Biochemist: The target is CutA, a divalent-cation tolerance protein from Methylococcaceae, and the binder is a 90-residue miniprotein.

Target sequence: MQECVVLSTSPDPDTARNLARRLVELELAACVNVIPGIESHYRWNGALECESEHLLLIKTHESRLIALEREIRKMVPYETPEFLVLPMKGGSEDYLAWMRQGLGLEVGS

Starting design: GRLLLKIKVSGKKGDLKLKIISVKGMSEEEIEVMKKKAKEALKELAPDIPLNENATREVEYKGETYNIFIQKLSDDPDNLKYNIFIYRKR

Folding the sequences together gives this model.
Amino acid sequence: MQECVVLSTSPDPDTARNLARRLVELELAACVNVIPGIESHYRWNGALECESEHLLLIKTHESRLIALEREIRKMVPYETPEFLVLPMKGGSEDYLAWMRQGLGLEVGS
Amino acid sequence: GRLLLKIKVSGKKGDLKLKIISVKGMSEEEIEVMKKKAKEALKELAPDIPLNENATREVEYKGETYNIFIQKLSDDPDNLKYNIFIYRKR
Repeated sequence: MQECVVLSTSPDPDTARNLARRLVELELAACVNVIPGIESHYRWNGALECESEHLLLIKTHESRLIALEREIRKMVPYETPEFLVLPMKGGSEDYLAWMRQGLGLEVGS
Repeated sequence: GRLLLKIKVSGKKGDLKLKIISVKGMSEEEIEVMKKKAKEALKELAPDIPLNENATREVEYKGETYNIFIQKLSDDPDNLKYNIFIYRKR
């Protein structure tokens, strides 16, 4: 069973804040960090673009990924919202146990 | 996608007020055009949007394609709420 950090982005602070709160309420994330003021540089349709966005670090579990992506797609106004899954190599035992409790996973599972 | 305009909508059916929350890279004339297109999209799409769901409409203006993304936030007929995001389609 694999804890994960999911990277996603939001175009504005209200969307980021509302998404973070919603994901924790639904037990799709144990914690969401919202990092304002990132610059996203990318090529799109042959042109270089630069956007100011908010980065979300979503502490979650592999069992939540399908529902998590579905919820992000409801709230983020992009055709292709960023959804990058980073498996966690590990963490302190206390912190990982706390994450599982917040996700509604049984202790010691 | 590149977010250009965010609008909050609130009020009763038939008396909805649109408030511009943020603007990026648009002139005042472009804002008024997009606000009008957003009102039209809201009128046409809002009846079919479930609570906490969204609908999107593509619009064209001066050779560019934009998406109008409408998210329904309240189902209370005396206190309807929507977010509208306008971004350039890629």

How does this design sit on the target?

Structural biologist: The prediction cannot place it with confidence. Every structure and binding outcome here is computed, not measured. We compare each design with the reference, meaning the best so far, which is initially this one.

Biochemist: What does R90E do at the binder's C-terminus?

Structural biologist: It is predicted to bind worse. The substitution reverses a charge in the terminal loop, but neither version has a reliable placement, so contacts cannot explain the result.

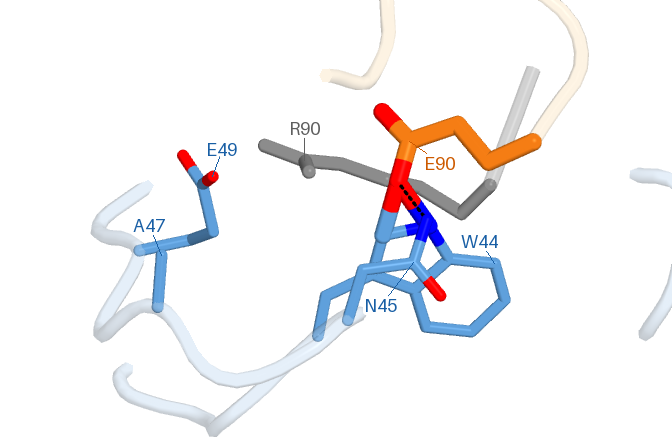
R90E near target W44, N45, A47 and E49, with the old side chain gray, the new one orange and target residues blue. Each close-up shows one of several predicted models, with close polar atoms joined by dashes; a bond that most other predictions lack is treated as absent in the text.

Biochemist: And R90K, together with E53R in the binder's third strand?

Structural biologist: Predicted binding is worse here too. Position 90 stays positive and position 53 turns positive, but the placement remains uncertain, and neither substitution can be singled out.

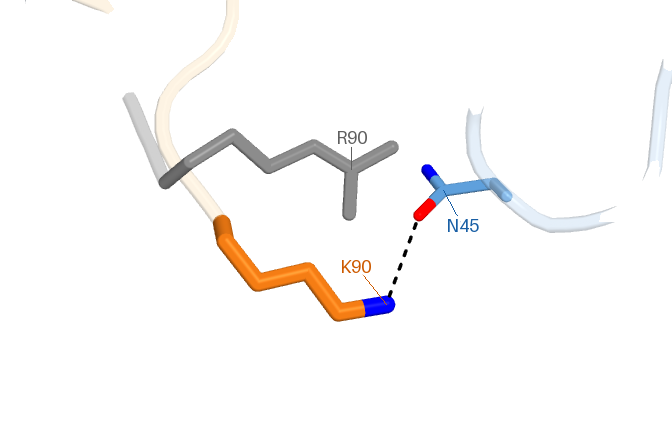
R90K near target N45, with the old binder laid onto the new pose.

Biochemist: What about G1R at the N-terminus, with E53Q?

Structural biologist: The pair is predicted to bind about as well as the reference. The binder's R1 forms salt bridges with the target's E53 and E82, hydrogen bonds to its T9 and rests against its Y78. Binder Q53 finds no consistent partner. The new contacts bring no overall gain, and the starting design stays the reference.

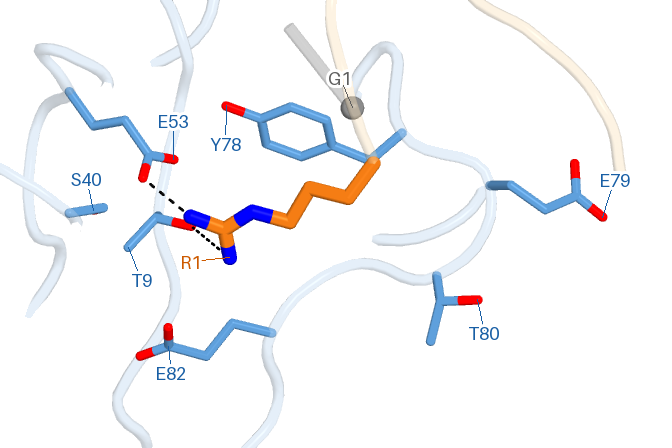
G1R with target T9, S40, E53, Y78, E79, T80 and E82.

Biochemist: What happens with N54I, in the third strand?

Structural biologist: This design is predicted to bind far better. Where the asparagine version had no trustworthy placement, binder I54 lies against target K74, M75, V76 and P77, as a helix runs into a loop. Its backbone also hydrogen bonds to that of target K74. Isoleucine favors strands and offers a branched, nonpolar surface, so it plausibly both steadies the backbone and fits this largely hydrophobic patch. N54I is carried forward in the new reference.

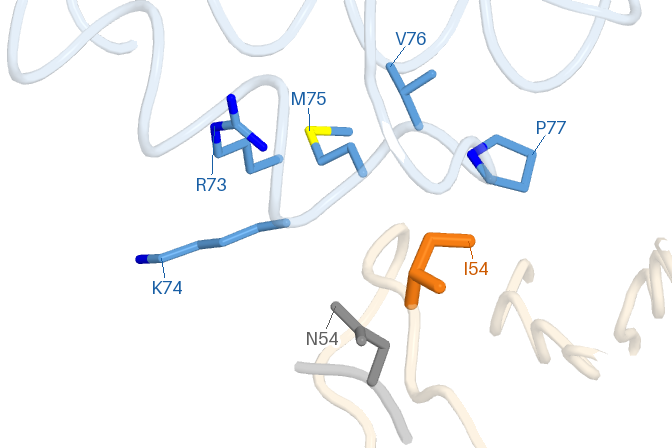
N54I with target R73, K74, M75, V76 and P77.

Biochemist: How does F85Y fare in the fifth strand?

Structural biologist: Predicted binding is essentially unchanged. Binder F85 nestles against target P11, D12 and P77. Tyrosine keeps the D12 and P77 contacts and adds hydrogen bonds to target D12 and T15, but binder N83 loses its bonds to target D12 and D14. That looks like an even exchange of polar contacts, and F85 stays.

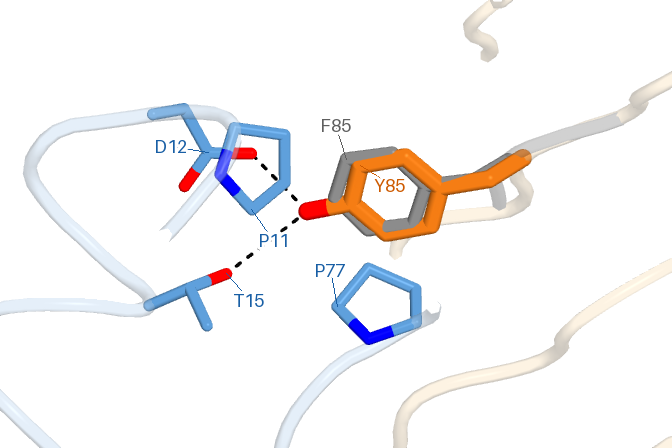
F85Y with target P11, D12, T15 and P77.

Biochemist: And K89N, in the binder's tail?

Structural biologist: Again, it is predicted to bind about the same. The lysine only grazes target E79, and the asparagine has no lasting contact, so little seems at stake here. Binder I54 also loses touch with target P77, and binder N83 its bond to target D12, without evident cost. The reference stands.

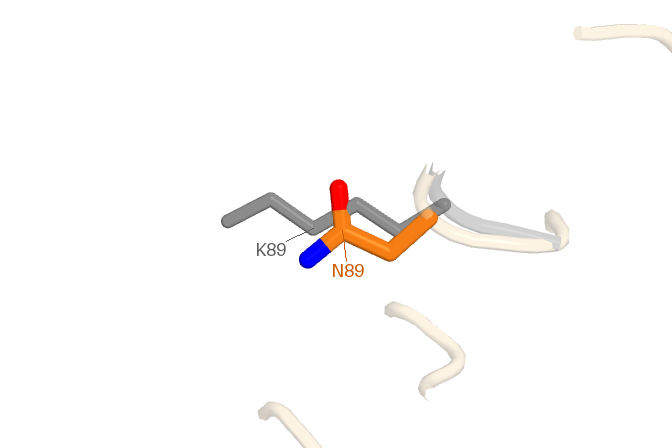
K89N, with the old binder laid onto the new pose and no target residue close enough to draw.

Biochemist: What if F69W in the fourth strand comes with R88M in the fifth?

Structural biologist: That combination is predicted to bind worse. Binder W69 covers target P77, Y78 and E79, as phenylalanine does, while position 88 merely brushes target W44 either way. Elsewhere, binder N52 parts from target N18, and hydrogen bonds disappear from binder N67 to target E79 and binder N83 to target D12. The bulkier ring may unsettle its neighbors, but R88M could also be responsible.

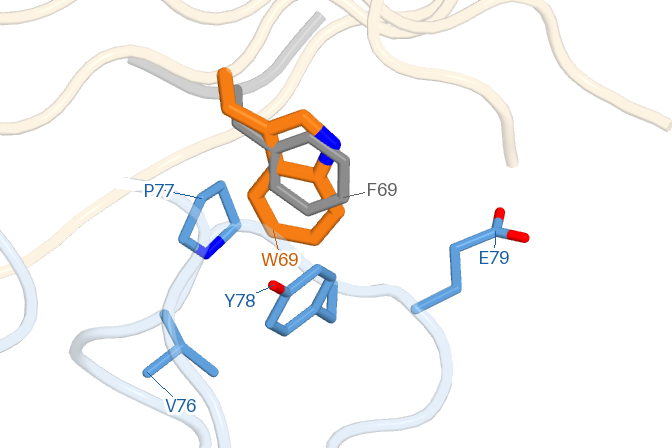
F69W with target V76, P77, Y78 and E79.

Biochemist: What does N52F do in the third strand?

Structural biologist: The prediction is for better binding. Binder N52 both touches and hydrogen bonds to N18, on a target helix. Phenylalanine gives up the bond but keeps the contact, and binder K89 gains a salt bridge with target E79. A broad ring may bury this helix surface more effectively than a small amide, whose hydrogen bond must compete with water. The reference now carries N54I and N52F.

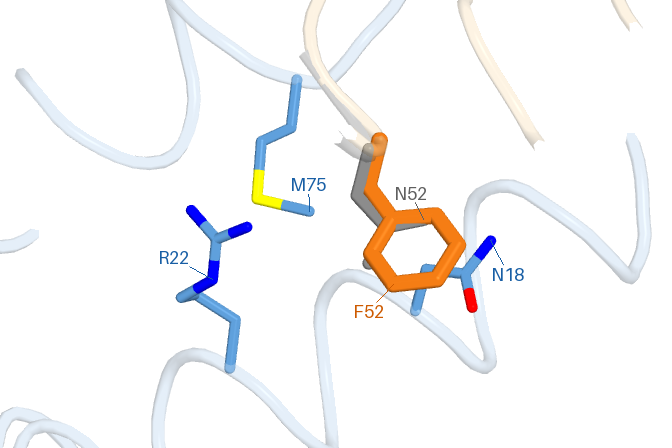
N52F with target N18, R22 and M75.

Biochemist: How about K72L, in the fourth strand?

Structural biologist: It is predicted to bind worse, so the lysine stays. Neither side chain makes steady contact with the target, which leaves the loss unexplained by the interface.

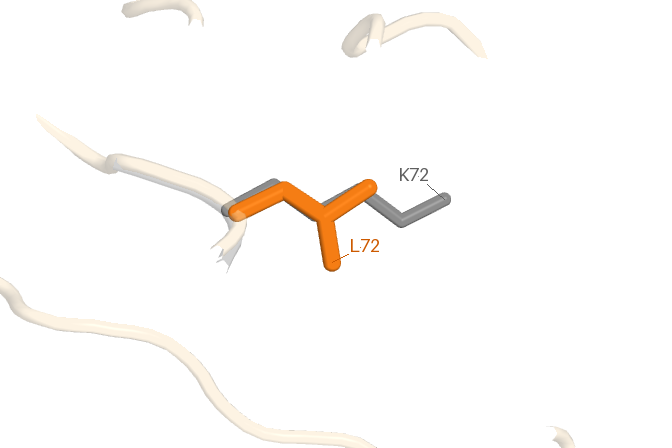
K72L, with no target residue close enough to draw.

Biochemist: Back at binder position 69, what does F69A give?

Structural biologist: Far worse predicted binding. Phenylalanine spans target P77, Y78 and E79, whereas alanine reaches only P77. Binder Y87 loses its hydrogen bond to the P77 backbone, and the binder's ends, G1 and R90, let go of target Y42 and W44. A new contact between binder F52 and target M75 does not compensate. The ring probably fills space against this loop that a methyl group cannot, although the tryptophan design gives no sign that bigger helps.

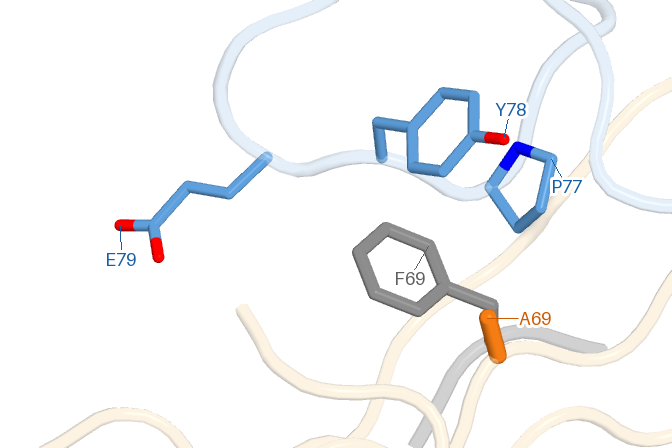
F69A with target P77, Y78 and E79.

Biochemist: What about the neighboring substitutions F52M and E53I?

Structural biologist: Together they are predicted to bind far worse. Binder M52 still meets target N18 and also reaches M75. Binder I53 keeps the contact with target K74 and escapes the like charge of target E71, but forfeits the glutamate's salt bridge with target R22. The binder's L51 backbone loses its bond to R22 as well, and binder N67 and L73 separate from target E79 and D14. Releasing R22 is a plausible cause, though losing the ring at 52 may matter too.

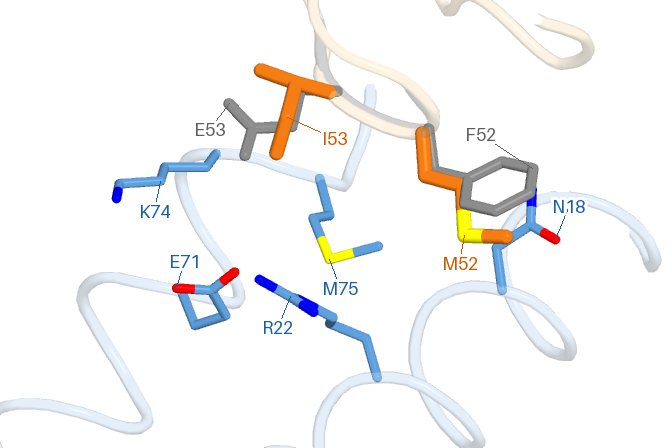
F52M and E53I with target N18, R22, E71, K74 and M75.

Biochemist: And L3F near the N-terminus, with N83D in the fifth strand?

Structural biologist: This design is also predicted to bind far worse. Binder N83 hydrogen bonds to target D12 and D14, and aspartate instead puts a negative charge beside those acids. Binder L3 only skims target E51, while F3 lies against target P11. Binder G1 and R2 leave target Y42 and E49, and new contacts form from binder R2 to target Y78 and binder R90 to target N45. Repulsion is a likely contributor, but cannot be separated from the rearranged N-terminus.

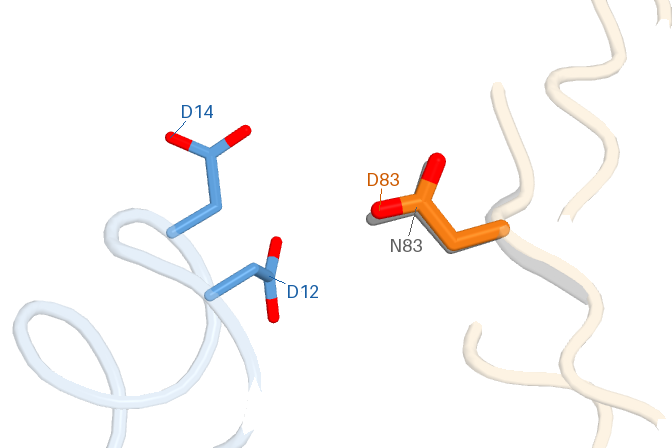
N83D with target D12 and D14.

Biochemist: What is the effect of K6L, in the first strand?

Structural biologist: There is no appreciable change in predicted binding. Binder K6 forms a salt bridge with target D12, and leucine has no regular partner. The links from binder K24 to the target's C50 backbone and from binder E53 to target R22 also drop out. These interactions seem dispensable here, which cautions against blaming the earlier loss on the R22 salt bridge alone. K6 stays.

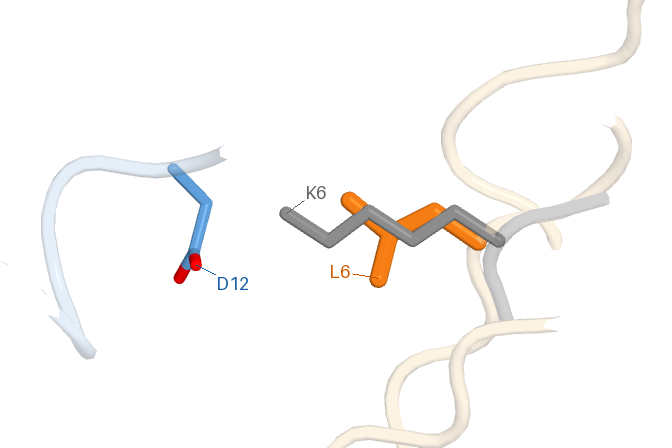
K6L with target D12.

Biochemist: How do T56K and I70V do, in the third and fourth strands?

Structural biologist: They give a design predicted to bind better. Neither position contacts the target steadily, before or after, and binder G1 and K89 actually lose their links to target Y42 and E79. The contacts do not explain the gain; an effect on the binder's own fold is only a guess. Neither substitution is tested alone, and both join the reference.

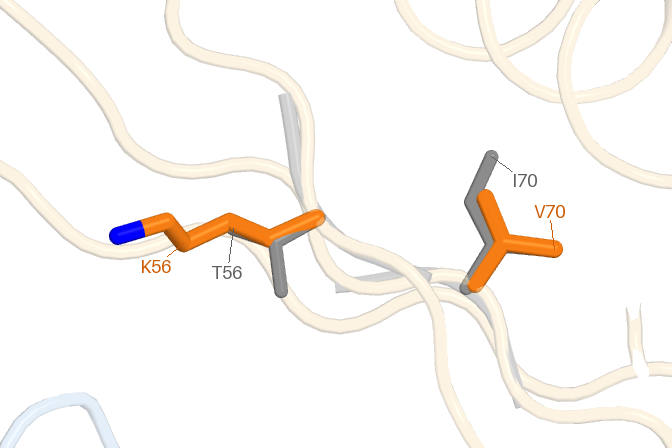
T56K and I70V, with no target residue close enough to draw.

Biochemist: What about I21E in the second strand, with Y87F in the fifth?

Structural biologist: Predicted binding stays about level, and the reference is retained. Binder position 21 has no stable target contact either way. Binder F87 still lies against target P77 and Y78, but lacks tyrosine's hydrogen bond to the P77 backbone. That suggests the ring matters more than its hydroxyl, unless I21E masks a loss.

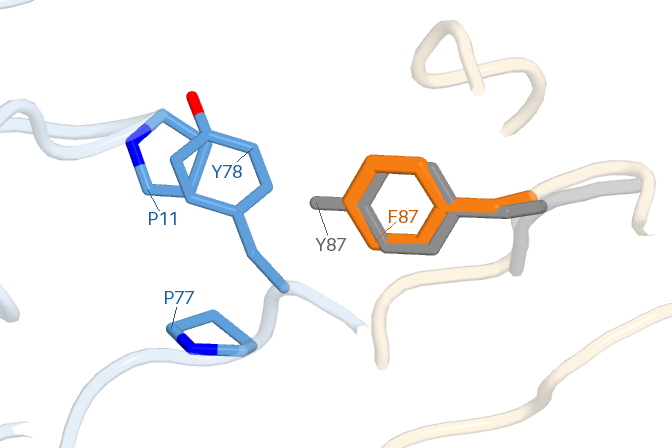
Y87F with target P11, P77 and Y78.

Biochemist: And E60T, in the third strand?

Structural biologist: It too is predicted to bind about the same, and is not kept. Neither side chain engages the target consistently. Binder R2 and K6 rest less closely against target E51 and D12, apparently without consequence.

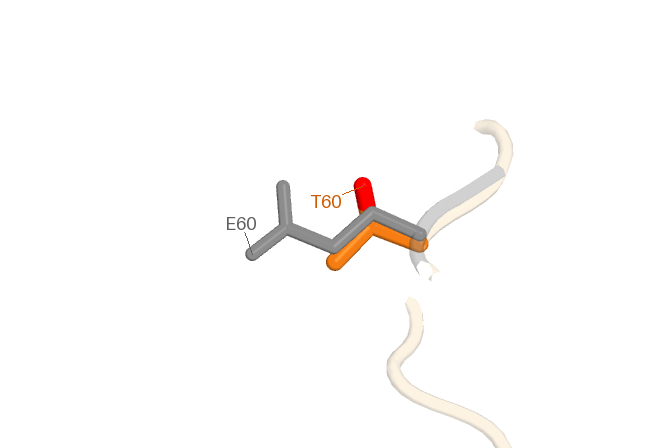
E60T, with no target residue close enough to draw.

Biochemist: Which design is best overall?

Structural biologist: The one carrying N52F, N54I, T56K and I70V. It is predicted to bind far better than the start, with a confidently modelled interface.

Final design: GRLLLKIKVSGKKGDLKLKIISVKGMSEEEIEVMKKKAKEALKELAPDIPLFEIAKREVEYKGETYNIFVQKLSDDPDNLKYNIFIYRKR

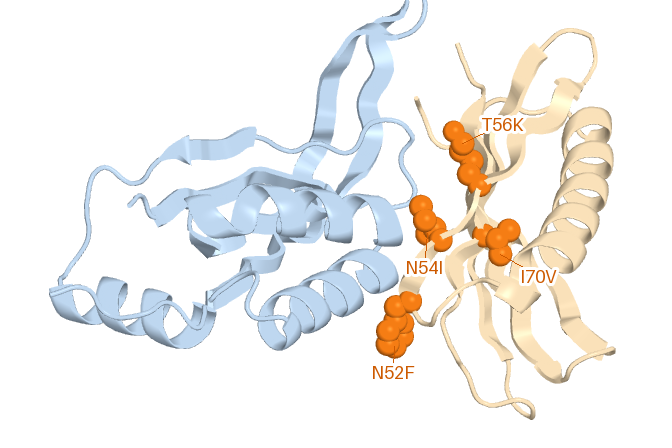
The whole final complex, with the target pale blue, the binder pale orange and side chains that differ from the start as orange spheres.

Biochemist: So what does this target want from a binder?

Structural biologist: The predictions favor nonpolar cover for the target's K74 to Y78 stretch. The clearest evidence supports a branched hydrophobic residue at binder position 54, with its backbone bonded to target K74, and phenylalanine at 69 against target P77 and Y78. Binder positions 85 and 87 also present rings to P77, and either phenylalanine or tyrosine appears acceptable. At binder 52, phenylalanine is preferred to asparagine against target N18.

Polar contacts surround that core in the final model: binder N83 with target D12 and D14, binder E53 with target R22, binder Q71 with target T15 and M75, and binder N67 with target E79. Binder R2, K6 and K24 pair with target E49, D12 and E51, though the K6 salt bridge looks optional.

The predictions argue against shrinking binder F69 to alanine or replacing K72 with leucine. More tentatively, since these come from paired substitutions, they disfavor an acid at binder 83, beside the target's aspartates, and exchanging binder F52 and E53 for aliphatic side chains.